# Designing a minibinder for a Neisseriales PqqD family protein

A tyrosine on one of the target's strands sits at the center of this binding site, where the starting design meets it with a loop and two helices. The target is a PqqD family protein from Neisseriales, or possibly one domain of it, and the binder is an 80-residue minibinder. All structures and binding effects described here come from computation, and none has been measured experimentally.

Target sequence: MTNNLTLTSSVQRKDKDVAETEFENNVILLHIEHGKYYNFNETSSDLWRWLQEVTTGENLAEQLHQKYDCSLAQSQSDVLNFLHELLRADLLIHKS

Starting binder sequence: SIKELGQDPEEAEAHRYVKEGAKLFKEFYDLKKAGAPKEEYMKPKNEFFKVYDEYMRVVGDKGPTYLAVINLIYRLFMAN

The two are predicted to dock like this:
Amino acid sequence: MTNNLTLTSSVQRKDKDVAETEFENNVILLHIEHGKYYNFNETSSDLWRWLQEVTTGENLAEQLHQKYDCSLAQSQSDVLNFLHELLRADLLIHKS
Amino acid sequence: SIKELGQDPEEAEAHRYVKEGAKLFKEFYDLKKAGAPKEEYMKPKNEFFKVYDEYMRVVGDKGPTYLAVINLIYRLFMAN
């Protein structure tokens, strides 16, 4: 159980065994091992792209806050929820 | 948010083909990683082309998001 994920945790997207394409500028992923595929909305697509390098939820939230008209607090909440979604889907590397 | 595709009943037809395609690619991918000979890993690849042709006949352009996924799988097969 990995419920220790916080906004200061080091995270990176999982690229191994994951295939990616885009449709109408949104990310679509195939998890090859699980045979599941996902459609990302606009903000999740940006977050996925920003996870190419090791980062933190704090950094992602600041990037989201700067790009979209939403408060930093809302951006932090959205990022944390998104990171949990990725973790549940085996699409996130959580380094602590 | 992210949305796992294929959960809505109205998408069931497109999802069925794409799910089979993804399964076939996993079989192909695993066989190639294990060093299987060409006659073994070509079986899921050849079966995928049948699935792809049927998808185009039955679903066609009615599911553009699913079309993007099955085309991704097609490209994965061609790259390997």

That tyrosine is the target's Tyr37. The binder's N-terminal segment runs alongside target residues Tyr37 to Asn41, its first helix reaches Asp17, Ile32 and Glu33, and its third helix covers Ala19 to Phe23. Each design alters the working design, meaning the best one so far, and is compared with it. All substitutions are in the binder.

## 1. I2Q

I2Q, in the binder's short strand, is predicted to impair binding severely. Ile2 rests against the target's Tyr38, Phe40, Phe82 and Glu85, and forms a backbone hydrogen bond to Glu85. Glutamine keeps only Tyr38, and the neighboring backbone bonds to the target's Asn39 and Asn41 disappear, despite new contacts farther away. A polar amide probably suits this aromatic pocket too poorly to anchor the strand, so Ile2 stays.

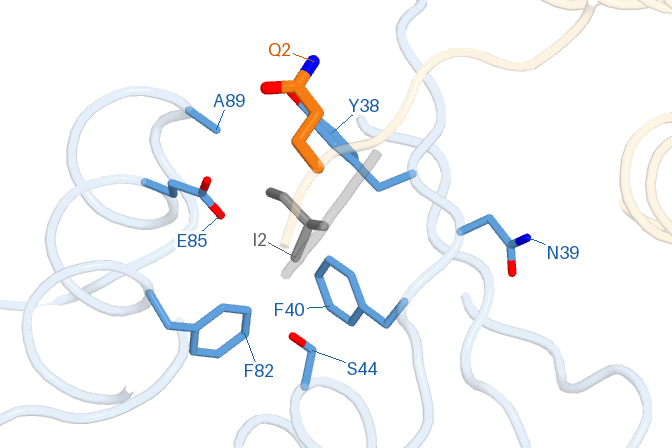
I2Q near target Tyr38, Phe40, Phe82 and Glu85, with the old side chain in gray, the new one in orange and target residues in blue. In every panel, a dashed line is a polar contact in that particular model; some don't hold up in repeat predictions, and the text doesn't count them.

## 2. T65V

T65V, in the third helix, is predicted to improve binding. Thr65 only grazes the target's Phe23 and Ile28, whereas valine settles against Phe23. Exchanging a hydroxyl for a methyl group preserves the branched shape and likely gives a better match to this nonpolar patch. Val65 enters the working design.

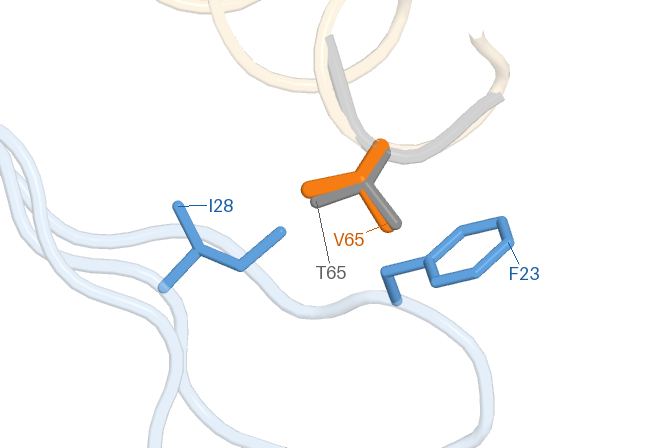
T65V beside target Phe23 and Ile28.

## 3. F25Y

In the first helix, F25Y is predicted to be neutral. Either ring lies against the target's Ile32, and the added hydroxyl finds no partner on the target. The working design keeps Phe25.

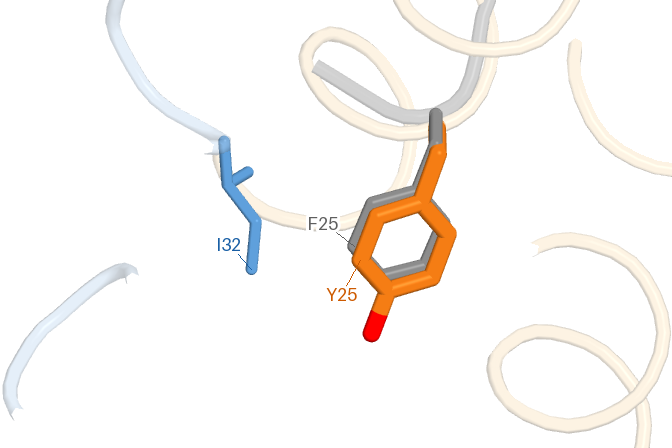
F25Y beside target Ile32.

## 4. H15W

H15W, also in the first helix, is predicted to be strongly deleterious. His15 both touches the target's Tyr37 and hydrogen-bonds to it. Tryptophan cannot be placed reliably in the model, so its contacts are unknown. Its larger ring system may simply not fit here, and the substitution is dropped.

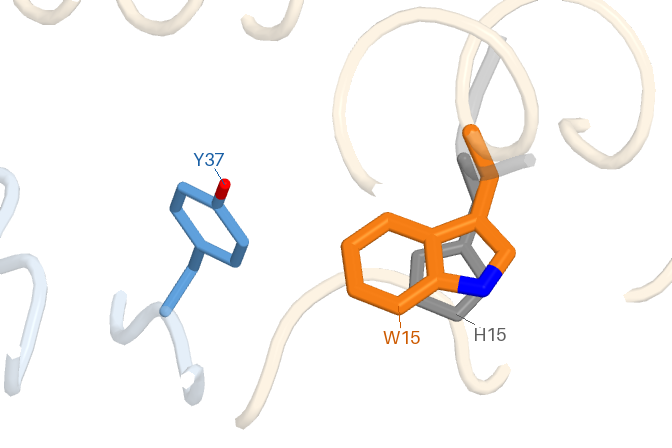
H15W with target Tyr37.

## 5. E4S

Binding is predicted to be impaired by E4S, in the binder's strand. Glu4 lies along the target's Lys36 and Tyr38, while the short serine only brushes Tyr37 and Tyr38. Backbone bonds from binder Ser1 to target Asn41 and from binder Leu5 to target Tyr37 are also lost. The longer side chain probably helps hold the strand in place, so Glu4 is retained.

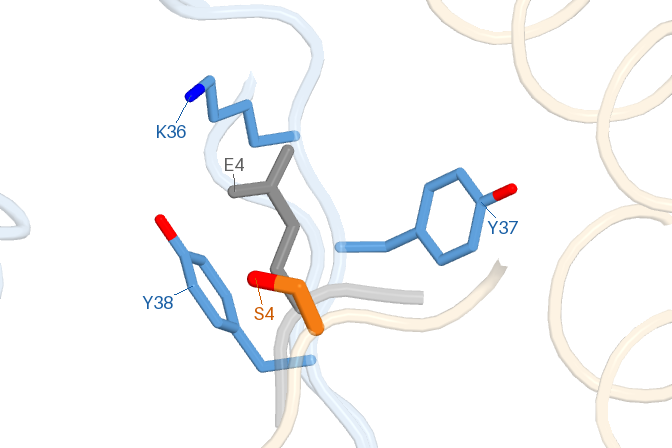
E4S near target Lys36, Tyr37 and Tyr38.

## 6. V69T

V69T, in the third helix, is predicted to impair binding greatly. Val69 sits against the target's Tyr37, and threonine keeps that contact while adding Ile28, so the contacts alone do not explain the loss. One plausible cause is the cost of burying a hydroxyl among largely nonpolar side chains without a hydrogen-bond partner. Val69 stays.

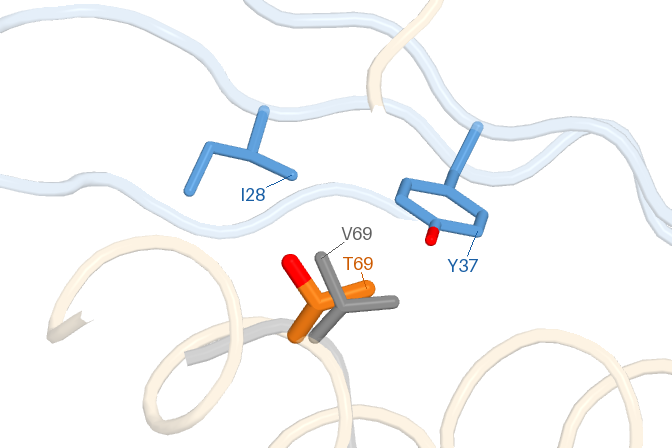
V69T near target Ile28 and Tyr37.

## 7. Y29R

Y29R, in the first helix, is predicted to be beneficial. Tyr29 hydrogen-bonds to the target's Asp17 and touches both Asp17 and Ile32. Arginine keeps the Ile32 contact and forms salt bridges with Asp17 and Glu33, while binder Val65 now reaches target Ile28. A flexible, positive side chain is a reasonable match for these acidic neighbors, although that need not be the source of the gain. Arg29 joins Val65 in the working design.

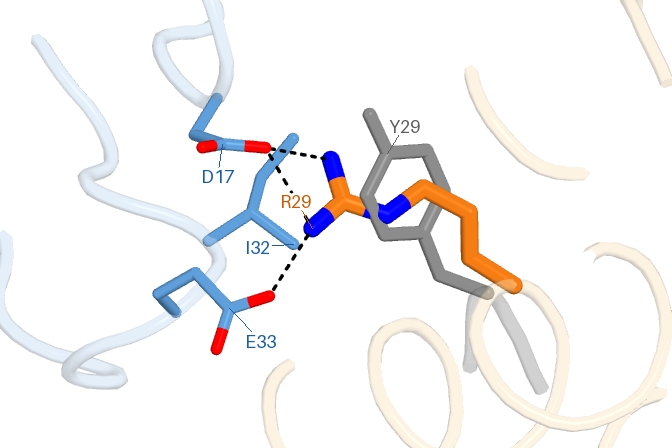
Y29R among target Asp17, Ile32 and Glu33.

## 8. G6L

In the loop after the binder's strand, G6L is predicted to be highly deleterious. Gly6 skims the target's Tyr37, and leucine makes no lasting contact with the target. Nearby, binder Ser1 loses its bond to the backbone of target Asn41, and binder Leu5 leaves target Tyr38. Glycine can adopt backbone angles that leucine cannot, which may be what this loop requires. The substitution is discarded.

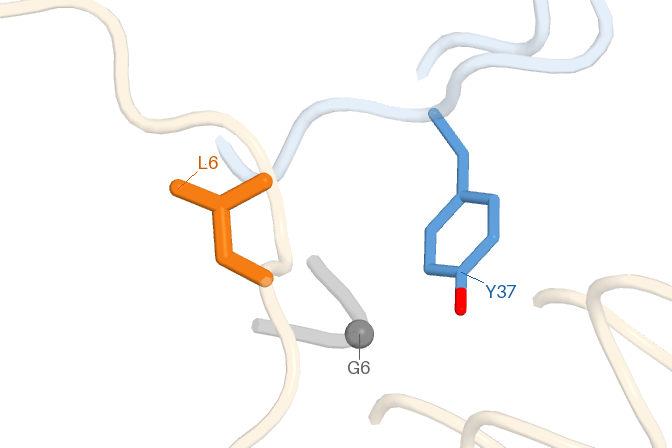
G6L near target Tyr37.

## 9. R29L

R29L is predicted to leave binding about the same. Leucine gives up the salt bridges to the target's Asp17 and Glu33 and makes only glancing contact with Ile32. Binder Val65 and Ala68 also lose contact with target Ile28 and Phe23, respectively.

The contacts do not account for this tolerance. It suggests that the salt bridges are dispensable, and that the benefit of Y29R may owe something to removing tyrosine. With no gain from leucine, Arg29 remains.

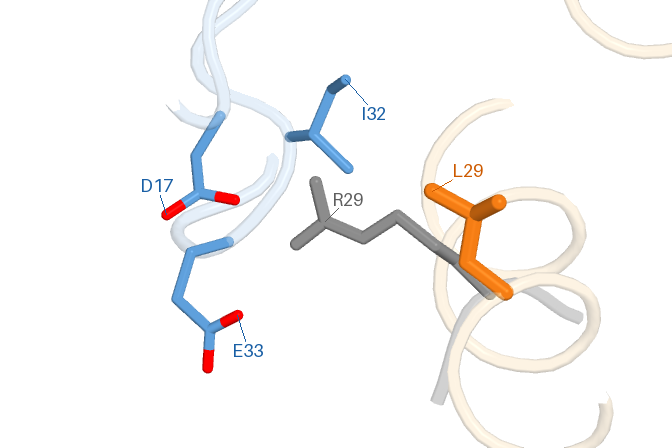
R29L among target Asp17, Ile32 and Glu33.

## 10. H15D

The substitution H15D is predicted to be neutral. Aspartate loses histidine's close packing with the target's Tyr37 but still hydrogen-bonds to it, and binder Ala22 gains a contact with target Leu30. Taken with H15W, this suggests that a modestly sized hydrogen-bonding group is enough here. His15 is kept.

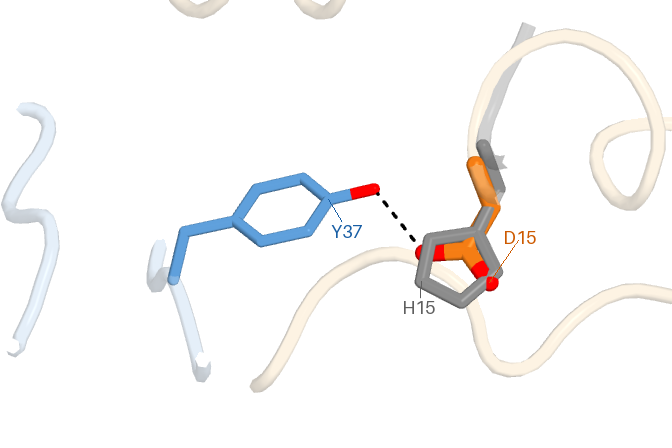
H15D beside target Tyr37.

## 11. F25Y

F25Y, now made alongside Arg29, is again predicted to have no appreciable effect on binding. Tyrosine meets the target's Ile32 just as phenylalanine does, so the hydroxyl appears unimportant in either background. The working design is unchanged.

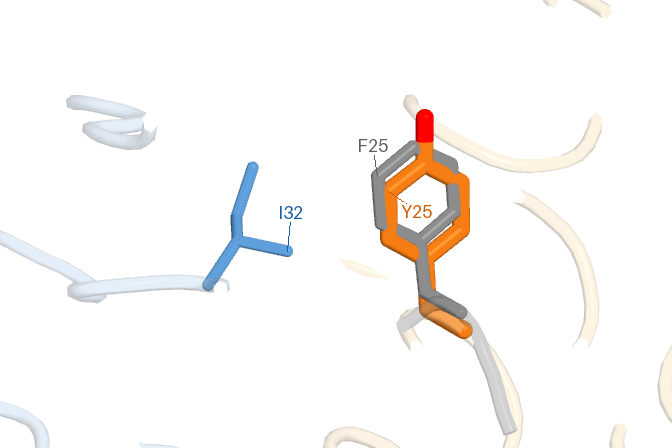
F25Y next to target Ile32.

## 12. L72A

L72A, in the third helix, is predicted to impair binding sharply. Leu72 spans the target's Ala19, Glu20 and Thr21, but alanine reaches only Thr21. Binder Arg29 also loses target Ile32, while binder Ala22 gains target Leu30. A lone methyl group probably leaves too much of this strand uncovered, and Leu72 stays.

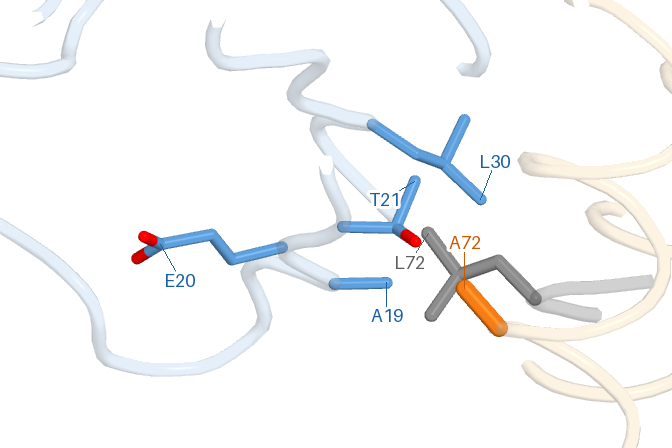
L72A near target Ala19, Glu20, Thr21 and Leu30.

## 13. I2L

Little change in binding is predicted for I2L. Leucine preserves isoleucine's contacts with the target's Phe40, Phe82 and Glu85, including the backbone hydrogen bond. It also touches Tyr38, which Ile2 no longer does in the working design, while binder Val65 loses target Ile28. Compared with I2Q, this suggests that nonpolar bulk matters more than the exact branching. Ile2 is retained.

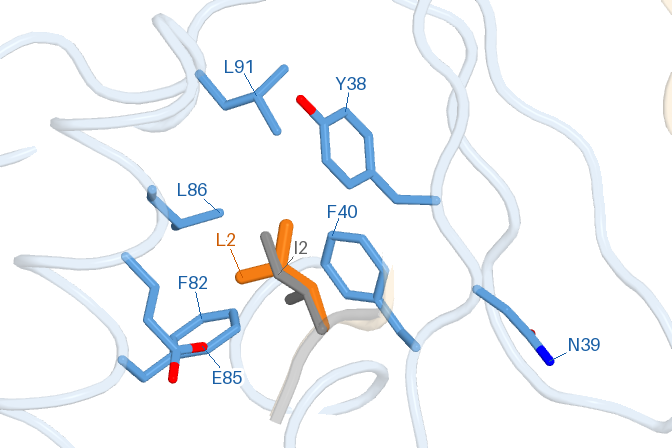
I2L among target Tyr38, Phe40, Phe82, Glu85 and Leu86.

## 14. V18A

V18A, in the first helix, is predicted to be deleterious. Alanine still touches the target's Tyr37, and binder His15 and Lys19 gain backbone hydrogen bonds to that residue. In the third helix, however, Val65, Ala68 and Ile73 lose their respective contacts with target Ile28, Phe23 and Leu30. Valine's bulk may help seat both helices on the target, so Val18 is kept.

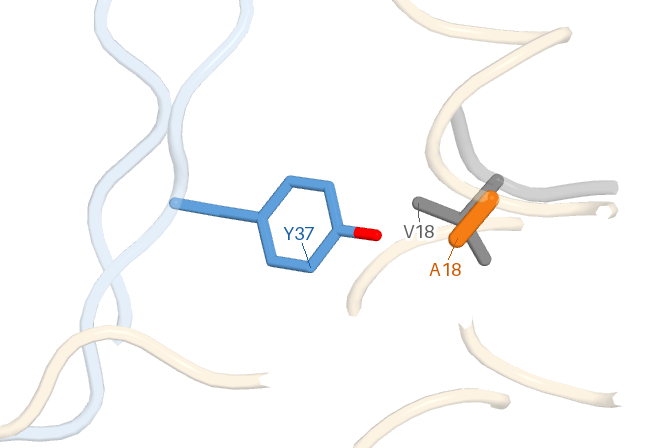
V18A beside target Tyr37.

## 15. L72N

A large impairment of binding is predicted for L72N. Like alanine, asparagine keeps the target's Thr21 and loses Ala19 and Glu20. Contacts shift elsewhere too, including loss of the hydrogen bond from binder His15 to target Tyr37. Asparagine is closer to leucine in size than alanine is, yet also fares poorly, suggesting that this position needs both reach and nonpolar character. Leu72 remains.

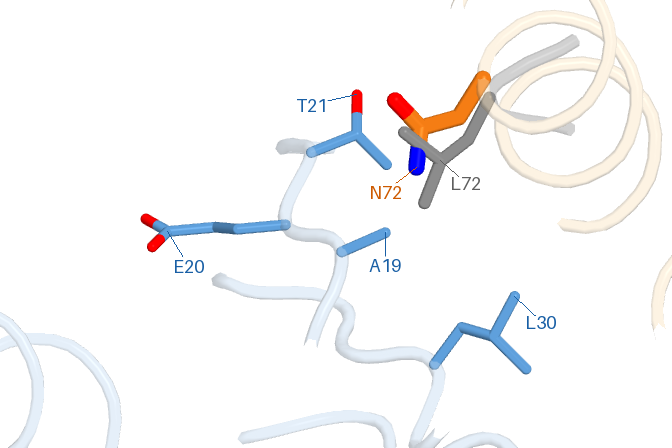
L72N near target Ala19, Glu20, Thr21 and Leu30.

## 16. F25M

F25M is predicted to be neutral. Methionine has only a light contact with the target's Ile32, where phenylalanine sits firmly, and binder Ala68 loses target Phe23. An aromatic ring seems unnecessary at this position, but methionine offers no advantage and is not carried forward.

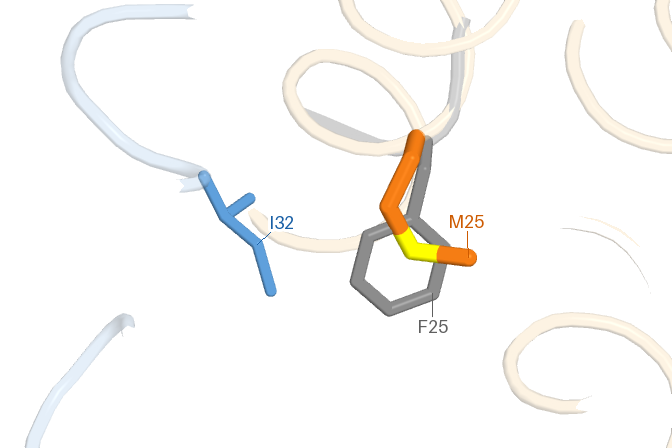
F25M beside target Ile32.

## The final design

The best design overall is design 7, which carries T65V and Y29R. It is predicted to bind far better than the starting design, and its interface is modelled with confidence.

Final binder sequence: SIKELGQDPEEAEAHRYVKEGAKLFKEFRDLKKAGAPKEEYMKPKNEFFKVYDEYMRVVGDKGPVYLAVINLIYRLFMAN

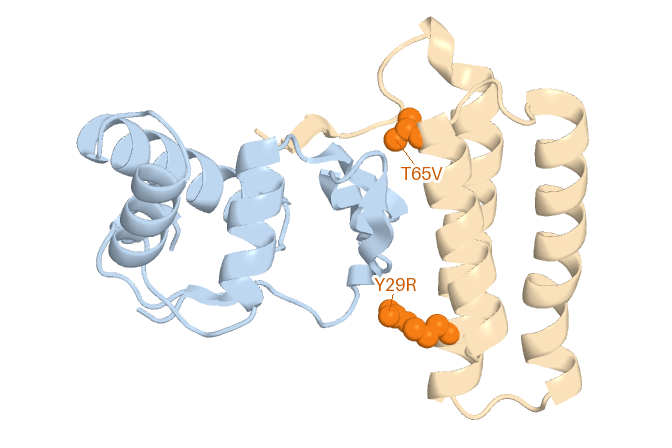
The final complex, with the target in pale blue, the binder in pale orange and the side chains changed by T65V and Y29R as orange spheres.

## What the target wants

The predictions favor a binder strand paired with the target's Tyr37 to Asn41 segment. Isoleucine or leucine at binder position 2 fills the pocket at target Phe40 and Phe82, with glutamate at 4 and glycine at 6 apparently supporting the pairing. Around target Tyr37, they favor valine at binder positions 18 and 69, and histidine or aspartate at 15.

Along the third helix, the predictions favor nonpolar side chains: valine at 65 against target Phe23, and leucine at 72 across target Ala19 to Thr21. The region around target Ile32 is more permissive. Binder position 25 accepts phenylalanine, tyrosine or methionine, and position 29 favors arginine over tyrosine, with leucine doing about as well as arginine.

The changes to avoid, according to these predictions, are polar side chains at binder positions 2, 65, 69 and 72, shorter ones at 4, 18 and 72, and bulky ones at 6 and 15.